Target, the H15 domain of the mouse E3 ubiquitin-protein ligase SHPRH: HCPPTRVMILTAVKEMNGKKGVSILSIYKYVSSIFRYDVQRNRGLLKRMLKCLIFEGLVKQIKGHGFSGTFTLGK

Starting binder, a nanobody (VHH): EVQVVESGGGLVQPGGSLRLSCAASGFSPGSYPLRIGWYRQAPGNQHERVAIIKGIGITEYPDSVKGRFTISRDNAKNTGYLQMNSLKSEDTAVYYCATKLLFADVSEKDYWGQGTQVTVSS

Here is the predicted structure of the unmutated complex.
Amino acid sequence: HCPPTRVMILTAVKEMNGKKGVSILSIYKYVSSIFRYDVQRNRGLLKRMLKCLIFEGLVKQIKGHGFSGTFTLGK
Amino acid sequence: EVQVVESGGGLVQPGGSLRLSCAASGFSPGSYPLRIGWYRQAPGNQHERVAIIKGIGITEYPDSVKGRFTISRDNAKNTGYLQMNSLKSEDTAVYYCATKLLFADVSEKDYWGQGTQVTVSS
């Protein structure tokens, strides 16, 4: 069983976070490798949750717009 | 219950090599090992981190061991490894393995082994 999508994204950003941030492709690779999550079937759910986390301030987009660019932990 | 056991320590001459193993077991269903780290402590010193492997293979080393030590892991066996090459007397220490787990209730916890002695001496 996979953790909640919220938890998987936050864990990926936290565990891969460096000065340059983490791309959405890296988040996909992390959750599929570590949690064995089916990203191909659930890409939309991951994207929606990432937007929610950015709105809540738990994730911050460093570069780009939409889902391009990089993300890091917020507050 | 979660157990972490180091092995592979011993006495080796300067310039030699050793491979340490870190076997982790007893994981509850729904827990995930997030990272494996190797740390060392010589008498009178604080713990020094010597290698971390995280996520999808991201590794970190301090300058003191970079290029000489390599951390790896076998996810199927829940085992981490530290290959130590070109050993120096300054590498003499007790080496500890730690693994960080994420649990179903979203909590995280580090589990430490008891340590394995590495002695580099003529």
């Amino acid at each position: 069983h996979c953790p909640p999508t919220r938890v998987m994204i936050l864990t990926a950003v936290k565990e891969m976070n460096g000065k340059k941030g983490v791309s959405i492709l890296s988040i996909y690779k992390y959750v599929s490798s570590i949690f064995r999550y089916d990203v191909q079937r659930n890409r939309g759910l991951l994207k929606r949750m990432l937007k929610c986390l950015i709105f809540e301030g738990l994730v911050k987009q460093i570069k780009g717009h939409g889902f391009s660019g990089t993300f890091t932990l917020g507050k | 219950e979660v157990q972490v056991v180091e092995s592979g320590g011993g006495l080796v001459q300067p310039g030699g090599s050793l491979r340490l193993s870190c076997a982790a077991s007893g994981f509850s269903p729904g827990s995930y090992p997030l990272r494996i780290g190797w740390y060392r402590q010589a008498p009178g010193n604080q713990h020094e981190r010597v290698a971390i492997i995280k996520g999808i293979g991201i590794t970190e080393y301090p300058d003191s061991v970079k290029g000489r030590f390599t951390i790896s892991r076998d996810n199927a066996k829940n085992t981490g490894y530290l290959q130590m090459n070109s050993l120096k007397s300054e590498d003499t220490a007790v080496y500890y393995c730690a693994t960080k787990l994420l649990f179903a209730d979203v909590s995280e916890k580090d589990y430490w082994g008891q340590g394995t002695q590495v002695t580099v001496s003529s």

The site combined a target loop (His1, Cys2, Pro3, Pro4) with a helical surface (Val7, Thr11, Lys14, Glu15, Met16, Lys29, Tyr30, Ser33, Ile34, Phe35). Numbering is sequential along each chain, not an antibody scheme. All structures and binding effects were computed, and none was tested experimentally.

Each round edited the best design so far, the incumbent. Initially that was the starting nanobody, which could not be placed confidently on the target.

## Round 1: position 102

Within the binder, p.Leu102Met in CDR3 decreased predicted affinity. Neither version had a reliable pose, so contacts could not explain the loss.

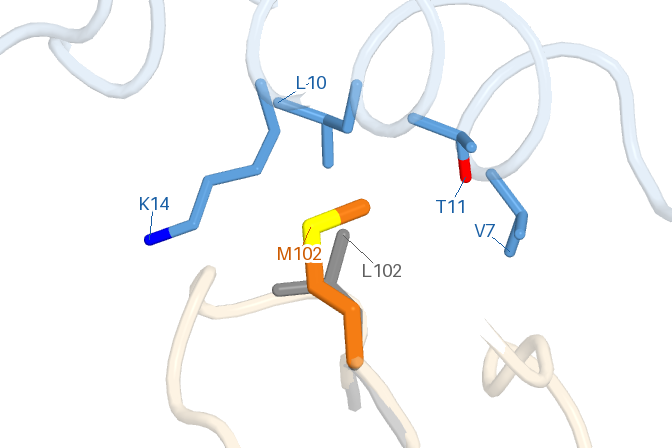
Binder p.Leu102Met near target Val7, Leu10, Thr11 and Lys14, with the old side chain gray, the new one orange and target residues blue. Only one of the repeated predictions is pictured each time, with dashes for its possible hydrogen bonds; the text goes by what most predictions agree on, which may be fewer bonds.

## Round 2: positions 32 and 108

Applied to the incumbent, p.Tyr32Leu in CDR1 and p.Glu108Asp in CDR3 disfavored modeled binding. The pair removed a ring and shortened an acidic side chain, but neither edit could be singled out, and the pose stayed uncertain.

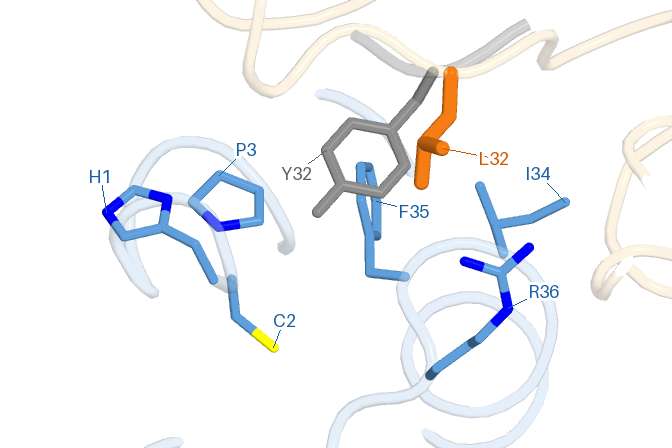
Binder p.Tyr32Leu near target His1, Pro3, Ile34 and Phe35.

## Round 3: positions 33 and 106

Modeling suggested that, upon p.Pro33Ile in CDR1 and p.Val106Gly in CDR3, the binder probably lost affinity. Removing proline and adding glycine can both loosen loops, though there were no dependable contacts to interpret.

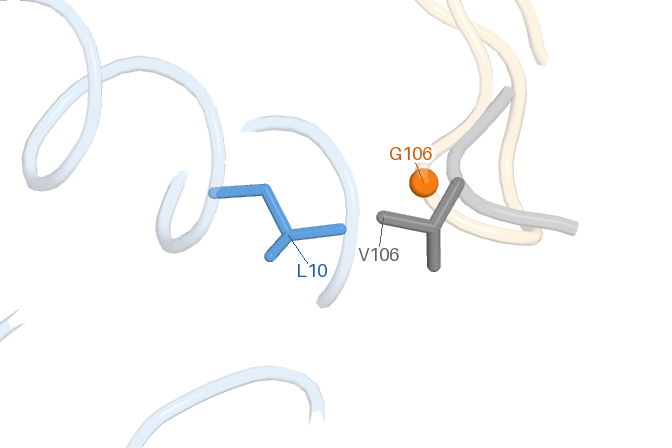
Binder p.Val106Gly near target Leu10.

## Round 4: positions 54 and 55

Within CDR2, p.Lys54His and p.Gly55Ile together decreased predicted affinity. With the binder's placement unresolved before and after, the cause remained unclear.

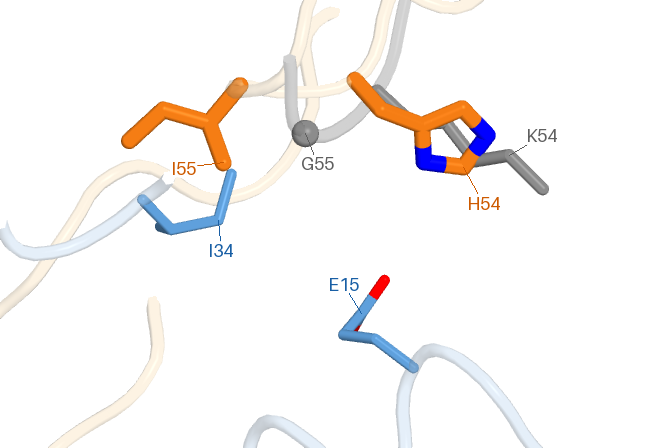
Binder p.Lys54His and p.Gly55Ile near target Glu15 and Ile34.

## Round 5: position 54

Applied to the incumbent, p.Lys54Ala disfavored modeled binding. It trimmed a long, positive CDR2 side chain to a methyl group, again without a trustworthy pose to explain the result.

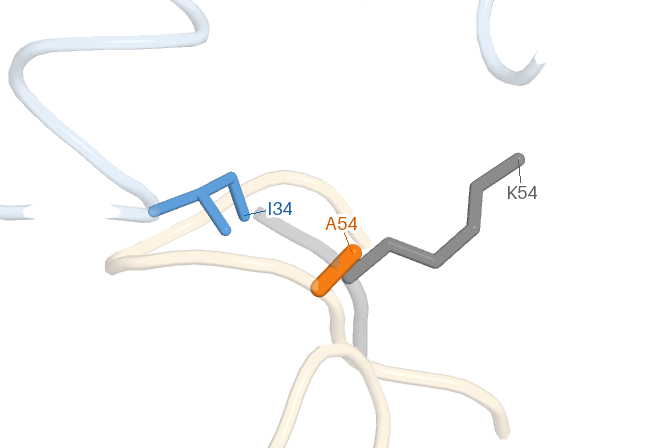
Binder p.Lys54Ala near target Ile34.

## Round 6: position 102

Modeling suggested that, upon p.Leu102Gln, the binder lost affinity. Polar glutamine, like methionine, trailed leucine here without yielding interpretable contacts. The starting design remained the incumbent.

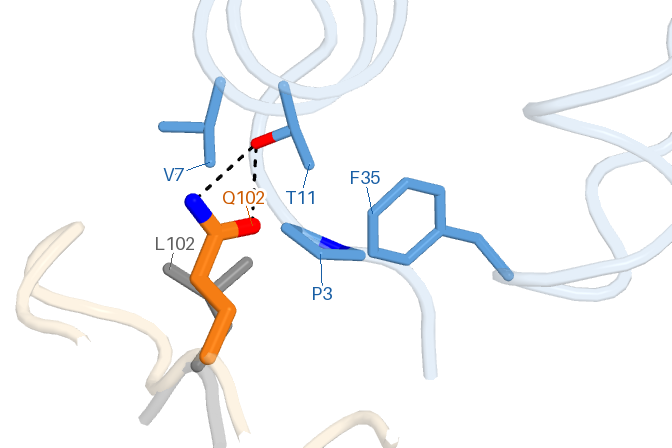
Binder p.Leu102Gln near target Pro3, Val7, Thr11 and Phe35.

## Round 7: position 106

Within CDR3, p.Val106Tyr increased predicted affinity and was carried forward. A credible pose emerged, with binder Tyr106 resting against target Pro3, Pro4 and Val7. Aromatic rings sit well against prolines, so tyrosine plausibly supplied an anchor that the smaller valine could not.

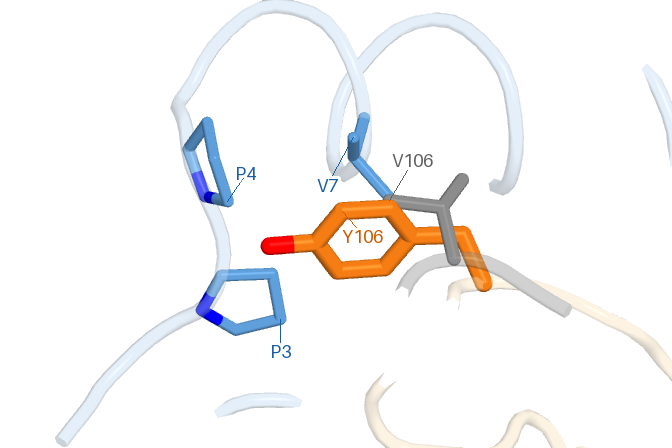
Binder p.Val106Tyr near target Pro3, Pro4 and Val7.

## Round 8: positions 56 and 100

Applied to the new incumbent, p.Ile56Ser in CDR2 and p.Lys100Glu in CDR3 strongly disfavored modeled binding. Binder Ile56 had lain against target Met16, Lys29 and Tyr30, while binder Lys100 had formed a salt bridge with target Glu15. The pose became uncertain, perhaps through lost nonpolar contact, repulsion between glutamates, or both.

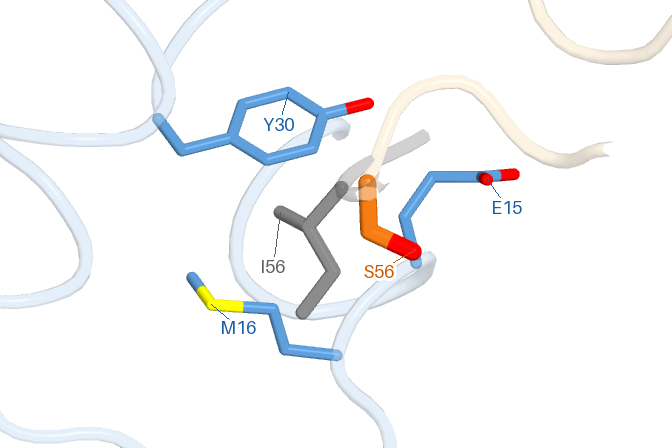
Binder p.Ile56Ser near target Glu15, Met16 and Tyr30.

## Round 9: positions 35 and 56

Modeling suggested that, upon p.Arg35Ala in CDR1 and p.Ile56Asp in CDR2, the binder lost much of its affinity, along with its defined pose. Alanine could not keep Arg35's salt bridge to target Glu15, and aspartate put a charge where isoleucine had met target Met16, Lys29 and Tyr30. Either could have been responsible.

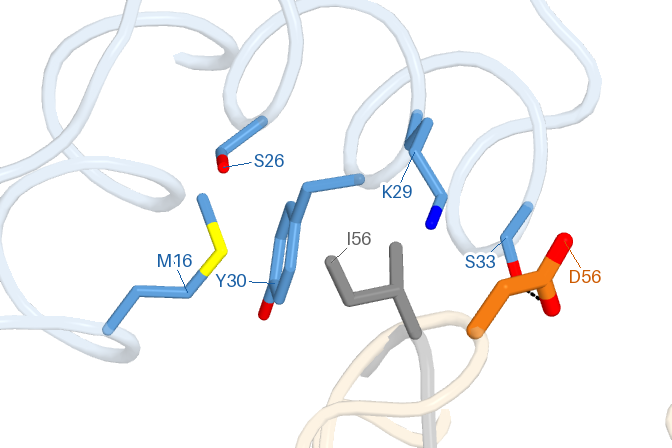
Binder p.Ile56Asp near target Met16, Lys29 and Tyr30.

## Round 10: position 55

Within CDR2, p.Gly55Tyr sharply decreased predicted affinity. Glycine had only grazed target Tyr30 and Ile34, yet the tyrosine variant found no convincing placement. There may have been no room for a ring, or the loop may have needed glycine's backbone freedom.

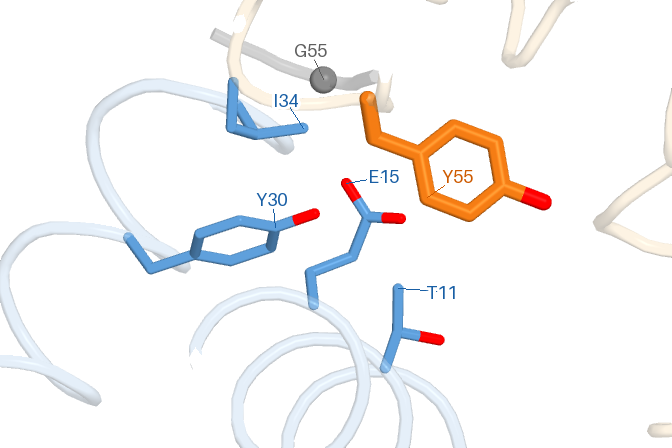
Binder p.Gly55Tyr near target Thr11, Glu15, Tyr30 and Ile34.

## Round 11: positions 32 and 54

Applied to the incumbent, p.Tyr32His and p.Lys54Ile were roughly neutral for predicted binding and were not kept. Binder His32 retained tyrosine's contacts with target Pro3 and Phe35, but lost target Ile34 and a hydrogen bond to the target His1 backbone. At binder position 54, a hydrogen bond to the target Glu15 backbone gave way to packing against target Glu15 and Tyr30.

Elsewhere, binder Ile56 lost touch with target Met16 and Tyr30, while binder Lys100 settled against target Glu15 and approached the like-charged target Lys14. Gains and losses may have canceled.

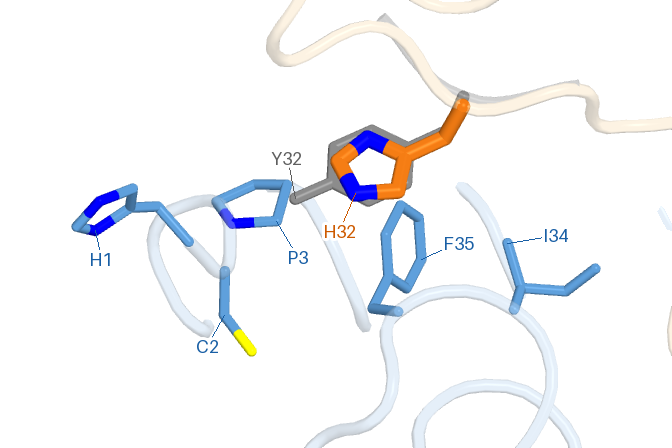
Binder p.Tyr32His near target His1, Pro3, Ile34 and Phe35.

## Round 12: position 34

Modeling suggested that, upon p.Leu34His in CDR1, the binder lost a great deal of affinity. Leucine had nestled against target Thr11 and Glu15, whereas histidine left the pose unresolved. Although those target residues are polar, their carbon atoms may have suited leucine better than a rigid, polar ring.

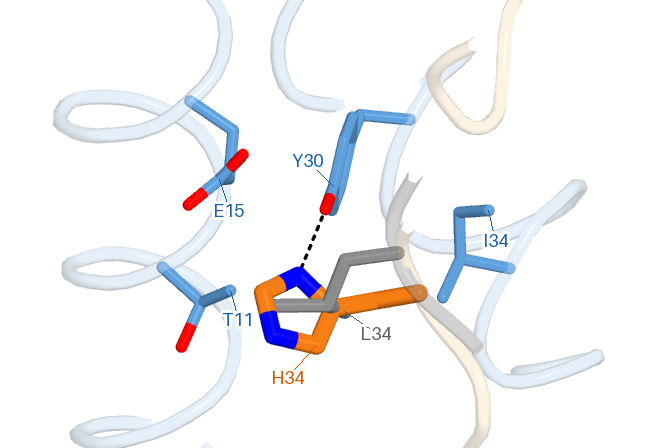
Binder p.Leu34His near target Thr11, Glu15, Tyr30 and Ile34.

## Round 13: positions 56 and 103

Within the binder, p.Ile56Leu in CDR2 and p.Phe103Leu in CDR3 greatly increased predicted affinity, and both were kept. Binder Leu56 met target Met16, Lys29 and Tyr30, as isoleucine had, and position 103 made no persistent target contact either way. The contacts therefore did not explain the gain. Leucine's branching may have fitted better, or CDR3 may have settled differently, but neither edit was tested alone.

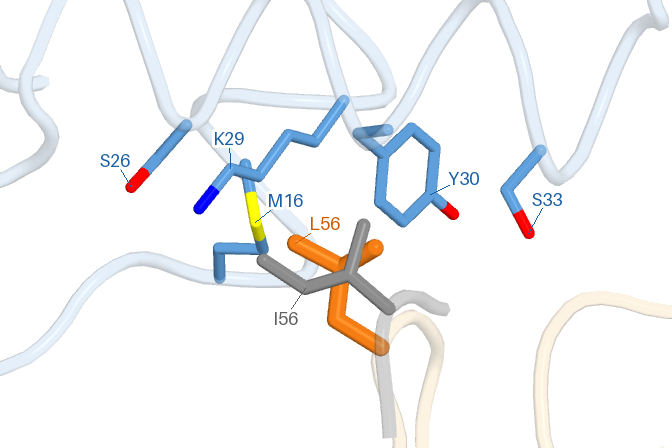
Binder p.Ile56Leu near target Met16, Lys29 and Tyr30.

## Round 14: position 55

Applied to the updated incumbent, p.Gly55Tyr strongly disfavored modeled binding. As in round 10, glycine's light contact with target Tyr30 and Ile34 gave way to an uncertain pose. Having leucine next door apparently made the ring no easier to accommodate.

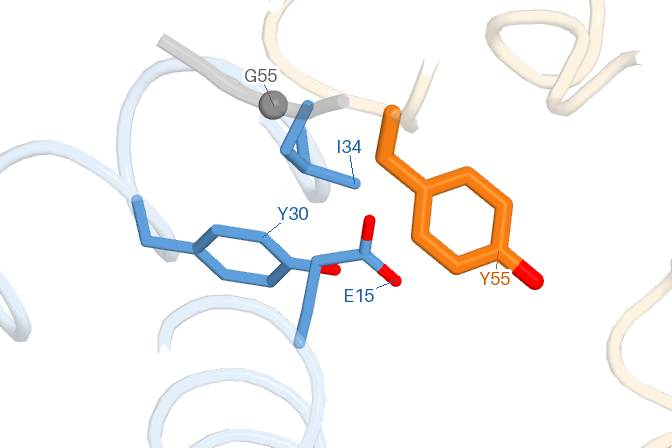
Binder p.Gly55Tyr near target Glu15, Tyr30 and Ile34.

## Round 15: position 54

Modeling suggested that, upon p.Lys54Ala, the binder gained a little affinity, and the edit was kept. Lysine had hydrogen-bonded to the backbone of target Glu15. Alanine only brushed that residue, but binder Gly55 gained a backbone-to-backbone hydrogen bond with it, perhaps because the smaller neighbor let the loop shift. The same edit had been unfavorable in round 5, so its effect depended on the rest of the binder.

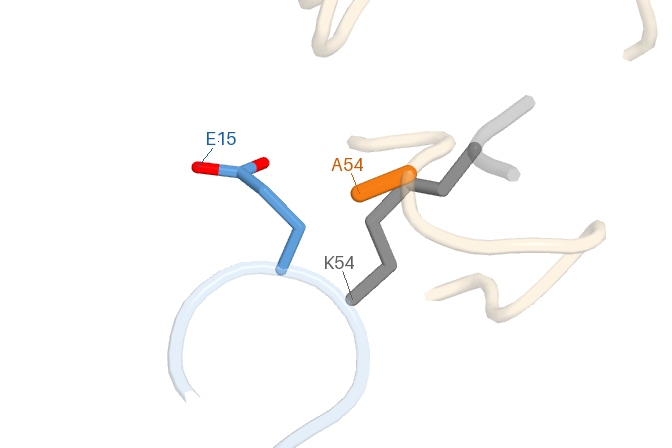
Binder p.Lys54Ala near target Glu15.

## Round 16: positions 55 and 108

Within the binder, p.Gly55Lys and p.Glu108Lys sharply decreased predicted affinity and left no reliable pose. Binder Gly55 had held the new backbone hydrogen bond. Binder Glu108 had leaned against target Lys14 in a salt bridge, despite lying near the like-charged target Glu15. Crowding at 55 or repulsion between the lysine at 108 and target Lys14 could each have contributed.

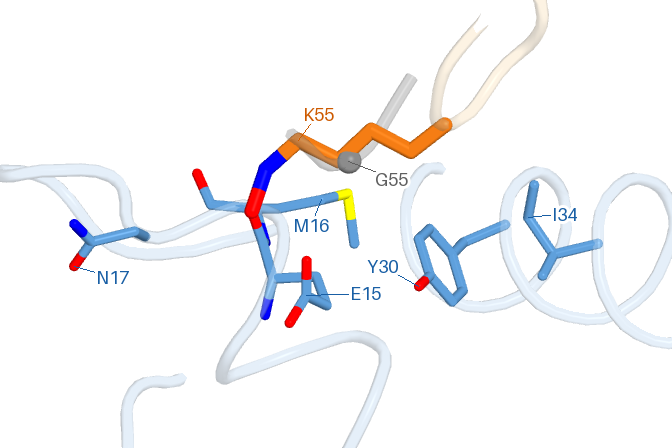
Binder p.Gly55Lys near target Glu15, Met16, Tyr30 and Ile34.

## Round 17: positions 58 and 100

Applied to the incumbent, p.Ile58Leu in CDR2 and p.Lys100Gly in CDR3 left predicted binding about the same and were not kept. Leucine preserved the contact with target Met16, while glycine gave up the salt bridge to target Glu15. Binder Arg35 gained packing against that glutamate but neared the like-charged target Lys14, against which binder Glu108 no longer packed. The Lys100 bridge thus seemed dispensable here, possibly because Arg35 compensated.

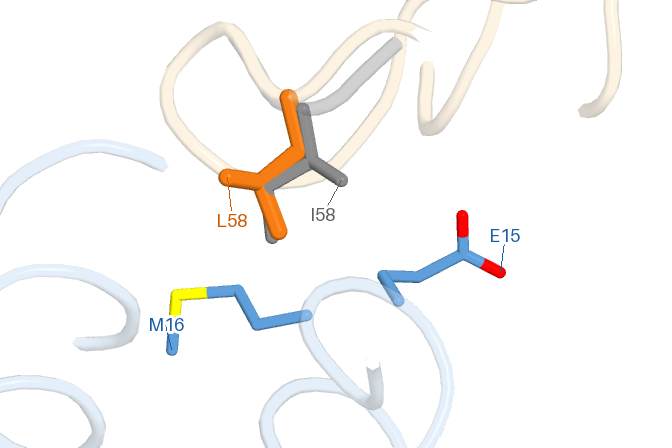
Binder p.Ile58Leu near target Glu15 and Met16.

## The resulting design

The best design came from round 15 and carried p.Lys54Ala, p.Ile56Leu, p.Phe103Leu and p.Val106Tyr. Its predicted binding was far better than the starting design's, with moderate confidence in the modeled interface.

Final sequence: EVQVVESGGGLVQPGGSLRLSCAASGFSPGSYPLRIGWYRQAPGNQHERVAIIAGLGITEYPDSVKGRFTISRDNAKNTGYLQMNSLKSEDTAVYYCATKLLLADYSEKDYWGQGTQVTVSS

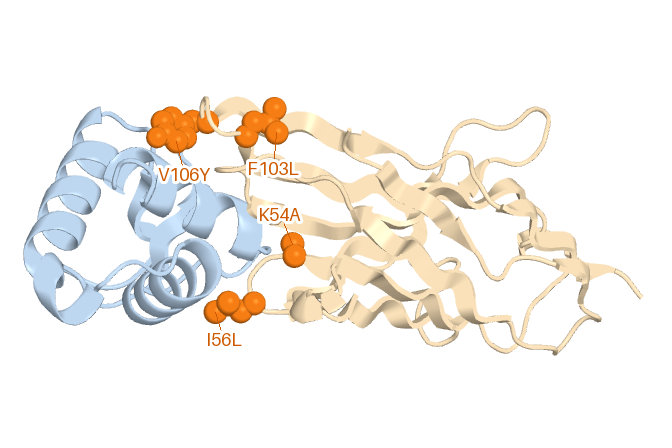
The whole final complex, with the target pale blue, the binder pale orange and side chains that differ from the start as orange spheres.

## What this target wants

The predictions favored nonpolar contacts on either side of a charged center. At the target's proline end, they favored an aromatic residue at binder position 106, with tyrosine covering target Pro3, Pro4 and Val7. Nearby, binder Tyr32 met target Pro3 and Phe35, and binder Leu102 also met that phenylalanine. Around target Met16, they favored aliphatic side chains at binder positions 56 and 58. The large gain with Leu56 was shared with binder Leu103, which had no steady contact.

In the center, the favored design met target Glu15 with the binder's nonpolar Leu34, positive Arg35 and Gly55 backbone, helped slightly by a small Ala54 once the other edits were present. Binder Lys100 added an apparently replaceable salt bridge, and acidic binder Glu108 paired with target Lys14.

The predictions argued against bulk at binder position 55, histidine at 34 and, in the starting background, methionine or glutamine at 102. On the weaker evidence of paired edits, they also discouraged serine or aspartate at 56, removing Arg35, and reversing the charge at 100 or 108.